# Designing a minibinder for an Acidobacteriota nucleotidyltransferase

How can a small helical protein grip a surface of strands and loops where greasy side chains lie among polar and charged groups? Covering the greasy parts frees water, but any polar group buried along the way needs a new partner. Here that problem is posed by a nucleotidyltransferase family protein from an Acidobacteriota bacterium.

Target sequence: MIYGDVFERLEAEGVRYVAVGGVAVVLHGHERHVNDLDIVVDPAPAEARRAQAALMSLGFVPTLPLPLEMLTVLTMLDGAGRTVDVFARYHVPFGELWSASERVRAGEGLVRVCSIEHLIRVKRLVTRPDDPKDIEALLAIERARASNKAREADEAGGAKF

Starting binder, 84 residues: MREFFEEIRNGPRRQQIIFFRQMLRNVEEFAELNGDPEIVNPFLKVLRALLRILERSDGDDFGDDRDFDRLLDRLAELFEEIVR

Folding the sequences together gives this model.
């Protein structure tokens, strides 16, 4: 995961974030190429500043000379060509997004990821060329998870996957 | 504001292009959600002019350096108006 250090730093600094967009789709299990990381953070000024500072500590620089709490989104760039879009305002309010978010394993660590429901909701509001395929993949993942839950209820629990 | 731009002013042209393209995209996204053209349009004008200078194939035009500096100063003024 080319953004593993970002997630690790955000977790280490106690930053409340939710991964959204293409990386979130990949983290739910749909393999595809992604260039940018999109995250939503708590818009409260102290929390927004902590999120921005955490990314700056990794060498990301802001592309606007304004504090994140005044913005909808701030793009941050590092010297390796990586891009992080940090949203203080999003199509789903942060509290709702956070409450429904999931912890998903990414390598050795866990990443907080936008729920499939919220991902589909946002993709249907802002239709992009890749979104129909992403929605299909997310729905398939959801069906597979429902099937596994039904098997676990049938006392097949404890089997490792 | 002027300090924010100082590092990029002296940086490589390729990095300047990437930086101002991302700034333009963020301004466009801000406009999409907030929708106030009186706030947004001056930024768009300056950013597009900066990118035109930076993306010229000729590169090292002496007159472009002076225009680039003026546009950066104007951009800094626009941001200062927002925070005031």
């Amino acid at each position: 995961m080319i953004y593993g250090d970002v997630f690790e730093r955000l977790e280490a600094e106690g930053v409340r974030y939710v991964a959204v967009g293409g990386v979130a789709v990949v983290l739910h299990g749909h393999e595809r190429h992604v260039n940018d990381l999109d995250i939503v953070v708590d818009p409260a000024p102290a929390e927004a500043r902590r999120a921005q500072a955490a990314l700056m500590s990794l060498g990301f620089v802001p592309t606007l000379p304004l504090p994140l709490e005044m913005l909808t989104v701030l793009t941050m760039l590092d010297g390796a060509g990586r891009t992080v879009d940090v949203f203080a305002r999003y199509h789903v309010p942060f509290g709702e997004l956070w409450s429904a978010s999931e912890r998903v394993r990414a390598g050795e660590g866990l990443v907080r990821v936008c729920s499939i429901e919220h991902l589909i909701r946002v993709k249907r509001l802002v239709t992009r060329p890749d979104d129909p395929k992403d929605i299909e993949a997310l729905l398939a993942i959801e069906r597979a998870r429902a099937s596994n839950k039904a098997r676990e209820a049938d006392e097949a629990g404890g089997a490792k996957f | 504001m002027r300090e924010f731009f100082e590092e990029i002013r002296n940086g490589p042209r390729r990095q300047q292009i990437i930086f101002f393209r991302q700034m333009l995209r963020n301004v466009e996204e801000f406009a999409e959600l907030n929708g106030d053209p009186e706030i947004v349009n001056p930024f768009l004008k300056v950013l597009r002019a900066l990118l035109r200078i930076l993306e010229r194939s000729d590169g090292d035009d002496f007159g472009d350096d002076r225009d680039f500096d003026r546009l950066l100063d104007r951009l800094a003024e626009l941001f200062e108006e927002i925070v005031r």

All structures and effects on binding here are computed, judged from predicted interfaces rather than measured. Each variant carries changes to the binder and is compared with the parent sequence, meaning the best design so far. The starting binder has no reliably predicted position on the target.

## 1. What do L33I and I82V do?

The variant ranks worse, so the parent sequence stays. Both changes put β-branched side chains in binder helices, at position 33 in helix 2 and position 82 in helix 4. Neither design docks convincingly, so contacts cannot explain the difference.

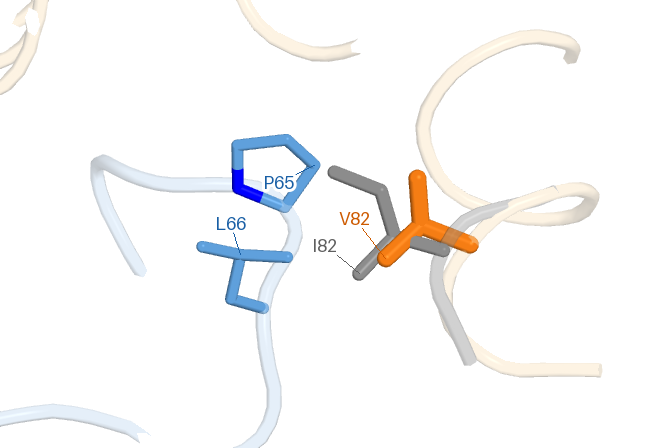
I82V near target Pro65 and Leu66, with the old binder laid onto the new pose, the old side chain gray, the new one orange and target residues blue. Here and below, any dashes link polar atoms that lie close in one sampled model; a bond that most other predictions lack is treated as absent in the text.

## 2. How do F19H and L33M affect the design?

The modelled interface improves, and both changes are carried forward. A defined pose emerges, with helix 2 against the target. Binder His19 rests on target Thr63 and hydrogen-bonds to its backbone, which a phenylalanine side chain cannot do. Flexible binder Met33 lies against target Thr72, Tyr90 and His91. Either change, or both, could account for the gain.

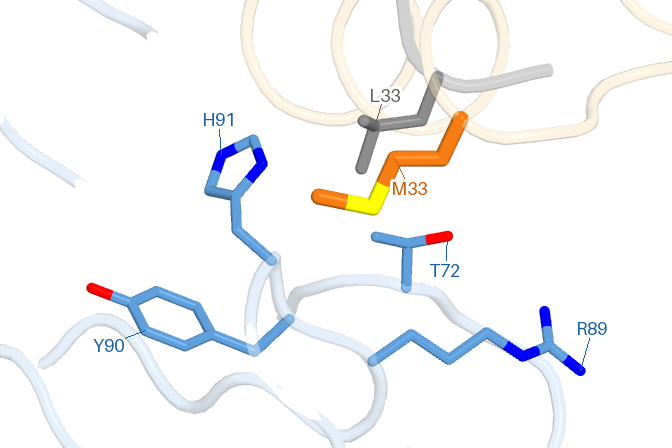
L33M with target Thr72, Arg89, Tyr90 and His91.

## 3. What follows from F5Y and H19Y?

The pair is predicted to be neutral and is not kept. In helix 1, binder Tyr5 only grazes target Pro65, which Phe5 packs against. Binder Tyr19 bonds to the backbone of target Pro62 instead of Thr63. The pose also differs, so these shifts may not be purely local effects.

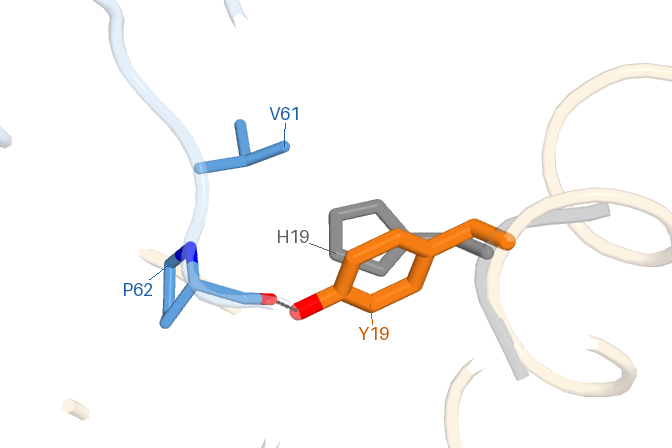
H19Y near target Val61 and Pro62, with the old binder laid onto the new pose.

## 4. What does F30E do?

The modelled interaction gets much stronger, and this variant becomes the parent sequence. In helix 2, binder Phe30 merely leans on target Thr72. Glu30 packs along target Leu71, Thr72 and Val73, and hydrogen-bonds to the Thr72 side chain and the backbone of Thr72 and Val73. This strand edge probably suits a residue that can pair with its polar groups.

Nearby, binder Asn26 gains bonds to target Thr63 and the Val73 backbone, while giving up its packing on Val73 and its bond to the Thr75 side chain.

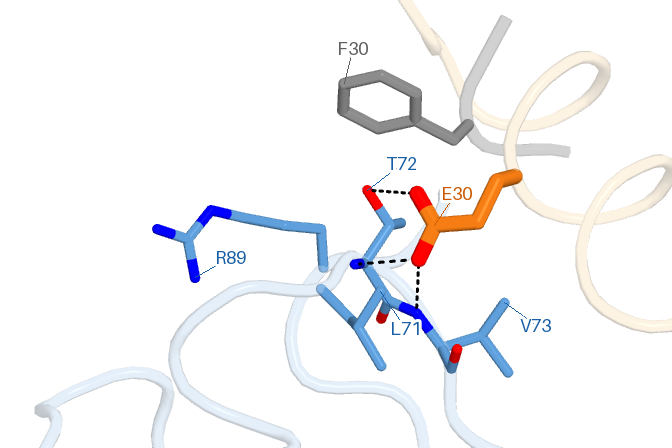
F30E with target Leu71, Thr72, Val73 and Arg89.

## 5. How do R25H, N26S and E29L fare?

The calculation disfavors this set of helix 2 changes, and it is dropped. Two look helpful locally. Binder His25 packs on target Thr75 and bonds to Asp85, where Arg25 has no lasting contact. Binder Leu29 removes a negative charge near target Asp85 and covers Val73 and Phe87.

Binder Ser26 still makes hydrogen bonds, but lacks the packing of Asn26 on target Leu74 and Thr75 and its bond to the Val73 backbone. Binder Glu30 also loses packing. The shorter serine is a plausible cause, though it is not tested alone.

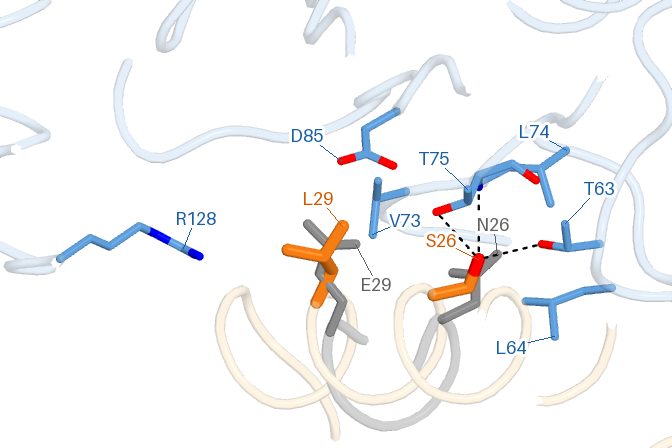
N26S and E29L with target Thr63, Val73, Leu74, Thr75 and Asp85.

## 6. What happens with M33D and I82F?

The variant ranks far worse and is discarded. In the parent sequence, binder Met33 sits against target Thr72, Phe87, Tyr90 and His91, and binder Ile82 against target Leu66. The variant has no dependable pose. Burying a short, charged aspartate among aromatic rings is likely costly, and phenylalanine may be too bulky at 82.

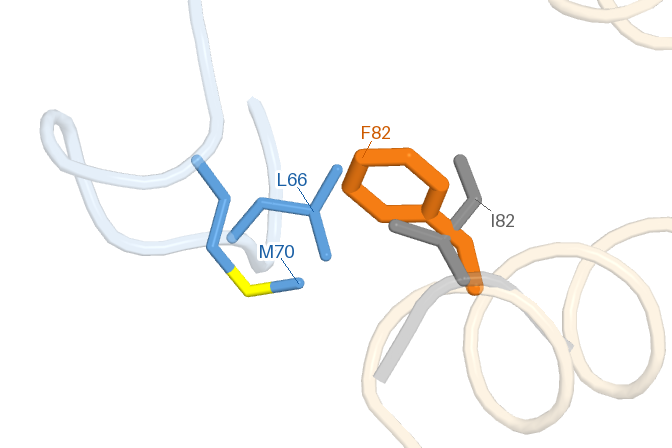
I82F near target Leu66 and Met70, with the variant laid onto the earlier pose.

## 7. What do R9I, I18L and R25H do together?

They are predicted to be beneficial, and all three join the parent sequence. Binder His25 again packs on target Thr75 and bonds to Asp85. Binder Leu18, in helix 2, reaches target Leu77, which Ile18 does not steadily touch. Binder His19 also meets Leu77, while binder Gln22 moves from there to target Thr83. Position 9, in helix 1, stays clear of the target. The new contacts suggest a role for positions 18 and 25, but neither is isolated.

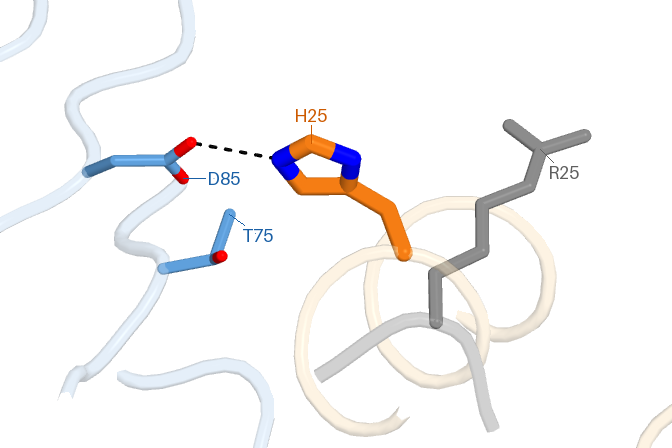
R25H with target Thr75 and Asp85.

## 8. How do M1I, F4N, V27L and M33S fare?

The modelled interface deteriorates sharply, so none is kept. The variant no longer settles in a trustworthy position. In the parent sequence, binder Met1 touches target Pro65, binder Phe4 covers target Thr63 to Pro65, and binder Val27 just brushes target Leu64. Small polar residues at 4 and 33 probably strip away hydrophobic packing at two separate spots.

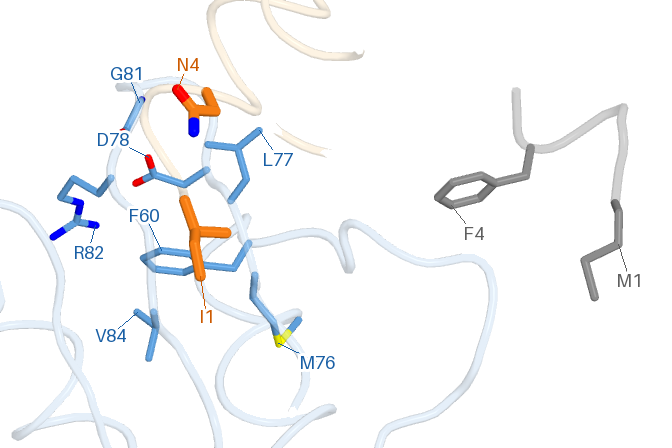
F4N and M1I near target Phe60, Met76, Leu77 and Asp78, with the variant laid onto the earlier pose.

## 9. What comes of N26S, N34T and V83A?

This combination is strongly disfavored by the calculation and is set aside. Of the Asn26 contacts, binder Ser26 keeps only target Leu64 and the Val73 backbone, and binder Glu30 loses its hold on target Leu71 and Val73. In helix 4, binder Ala83 scarcely reaches target Met70, which Val83 packs on. Binder loop position 34 skims target Thr72 either way. Shortening the side chains at 26 and 83 may both contribute.

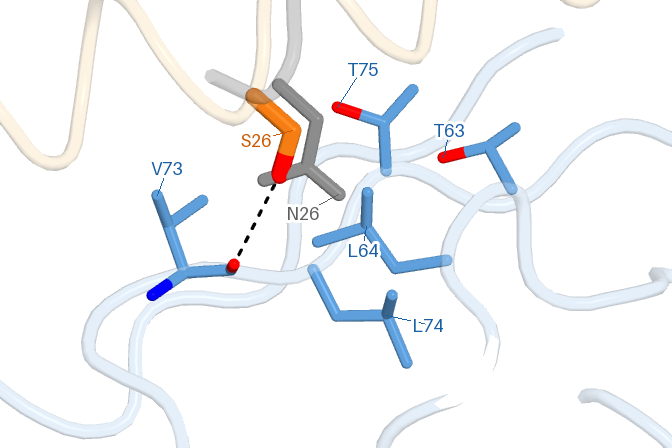
N26S with target Thr63, Leu64, Val73, Leu74 and Thr75.

## 10. What is the effect of N26Q, E29D and I82L?

The modelled interaction gets much weaker, and the parent sequence stands. Binder Gln26 retains the amide but loses target Leu74 and the Val73 backbone bond, suggesting that length matters as well as chemistry. Binder Asp29 lacks the salt bridge that Glu29 now makes with target Arg128. Binder Leu82 still packs on target Leu66. Elsewhere, binder Leu18 leaves target Leu77, and binder Glu30 loses its own bond to the Val73 backbone.

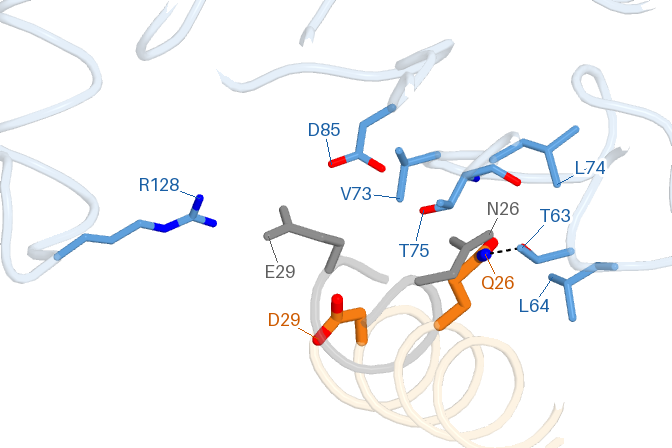
N26Q and E29D with target Thr63, Val73, Leu74, Thr75, Asp85 and Arg128.

## 11. What does N41R do?

This single change is predicted to be highly deleterious and is not adopted. Binder Asn41, in helix 3, has no persistent target contact, yet with arginine the pose becomes uncertain. The contacts do not explain this result.

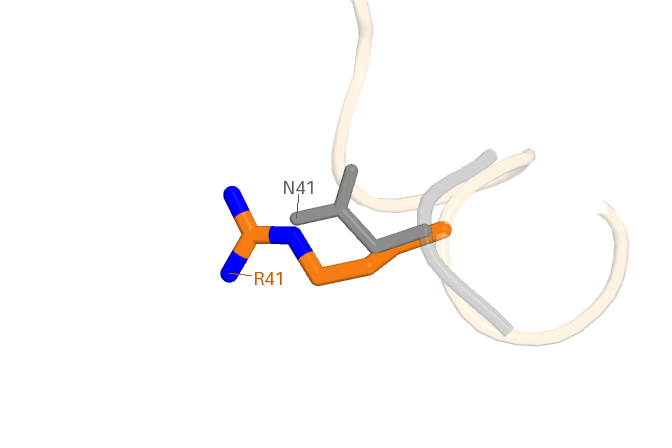
N41R with the variant laid onto the earlier pose and no target residue close enough to draw.

## 12. How do M23A, M33F and F79M affect the design?

The variant ranks much worse and goes no further. Binder Phe33 touches the same target residues as Met33, and in helix 4 binder Met79 still meets target Leu64, Pro65 and Leu66. The clearest loss is in helix 2, where binder Ala23 touches target Thr63 but leaves Leu64, which Met23 covers. Binder Gln22 also loses Thr63. Thinner packing around Leu64 may matter, though keeping the same neighbours at 33 and 79 need not mean fitting them equally well.

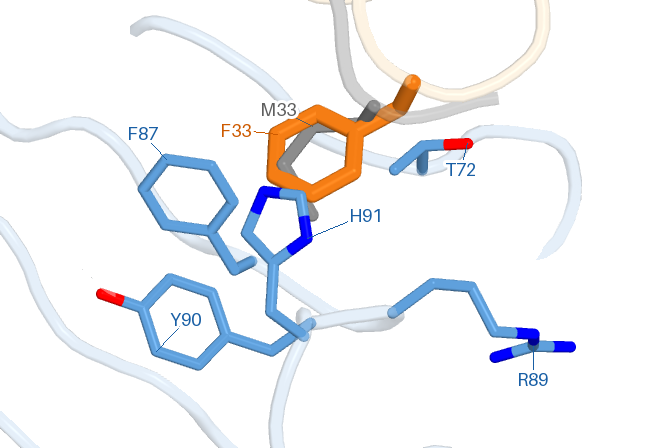
M33F with target Thr72, Phe87, Tyr90 and His91.

## 13. What happens with L18M, E29K, E32L and N34Y?

The modelled interface is about as good as before, so the parent sequence remains. Binder Lys29 gives up target Arg128 but turns repulsion from Asp85 into a salt bridge and packs on Val73. Binder Tyr34 packs on target Thr72 and Arg89 and bonds to the Tyr90 backbone. However, binder Met18 loses target Leu77, and binder Leu32 loses the contact with target Val126 and the Arg128 salt bridge that Glu32 provides. Gains and losses may cancel.

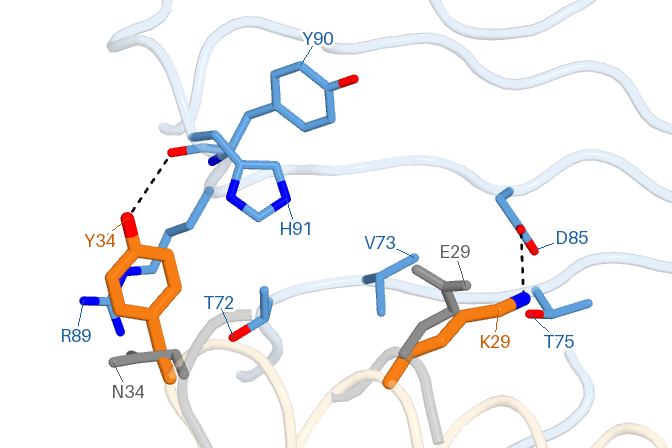
E29K and N34Y with target Thr72, Val73, Asp85, Arg89 and Tyr90.

## 14. What follows from F4L and H19S?

The calculation heavily disfavors the pair, and neither is retained. No reliable pose remains. Leucine preserves hydrophobicity at binder position 4, but lacks the broad ring that covers target Thr63 to Pro65. Serine may be too short to replace binder His19, which bonds to the target Thr63 backbone and packs on Leu77. Both changes could loosen the grip around Thr63.

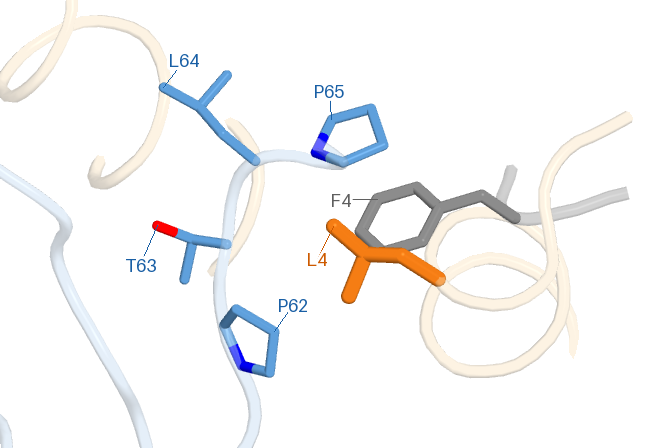
F4L with target Pro62, Thr63, Leu64 and Pro65.

## 15. What do L18T, E29L, E30H and I53V do?

The modelled interaction gets stronger, and all four are kept. Binder Leu29 gives up the salt bridge to target Arg128, but removes the like charge beside Asp85 and packs on Val73, Asp85 and Phe87. Binder His30 preserves the packing on target Leu71 to Val73 and the Thr72 backbone bond, losing the other bonds of Glu30. Binder Thr18 still touches target Leu77, and position 53, in helix 3, makes no regular contact.

Credit cannot be divided. Still, E29L and R25H now both appear in improved designs, adding to the suspicion that N26S causes the decline in variant 5.

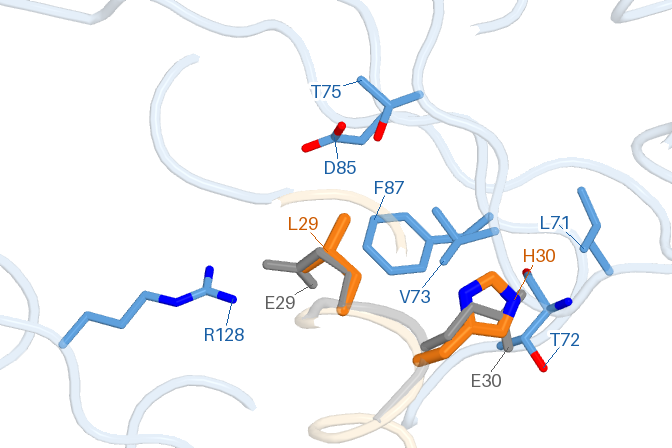
E30H and E29L with target Leu71, Thr72, Val73, Asp85, Phe87 and Arg128.

## The resulting design

Variant 15 is the best overall, ranking far better than the start with a confidently predicted interface. It carries R9I, I18T, F19H, R25H, E29L, F30H, L33M and I53V.

Final binder: MREFFEEIINGPRRQQITHFRQMLHNVELHAEMNGDPEIVNPFLKVLRALLRVLERSDGDDFGDDRDFDRLLDRLAELFEEIVR

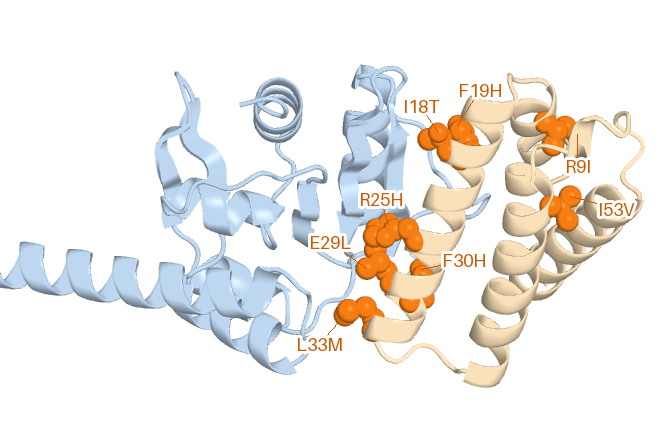
The whole final complex, with the target pale blue, the binder pale orange and side chains that differ from the start as orange spheres.

## What does this target want from a binder?

The predictions favor a helix laid across the target's strands, with polar side chains meeting exposed backbone. The clearest evidence is at binder position 30, where glutamate far outranks phenylalanine. Histidine also serves, so hydrogen bonding to the target Thr72 backbone seems more important than charge. Binder Asn26 links target Thr63, Val73 and Thr75, and every variant with serine or glutamine there ranks worse, although always alongside other changes.

Around these, the favored design places His25 at target Asp85, Leu29 over Val73 and Phe87, Glu32 at Arg128, and Thr18 and His19 at Leu77. Hydrophobic packing flanks them. Binder Met33 meets target Phe87, Tyr90 and His91, while binder Phe4, Met23 and Phe79 gather around target Leu64, supported by Met1 and Phe5 at Pro65, Ile82 at Leu66 and Val83 at Met70.

The calculations, mostly from combined changes, argue against shrinking these hydrophobic anchors, putting small polar residues at 4 or 33, or replacing Asn26. They also disfavor arginine at 41, a reminder that a position with no target contact is not necessarily free to change.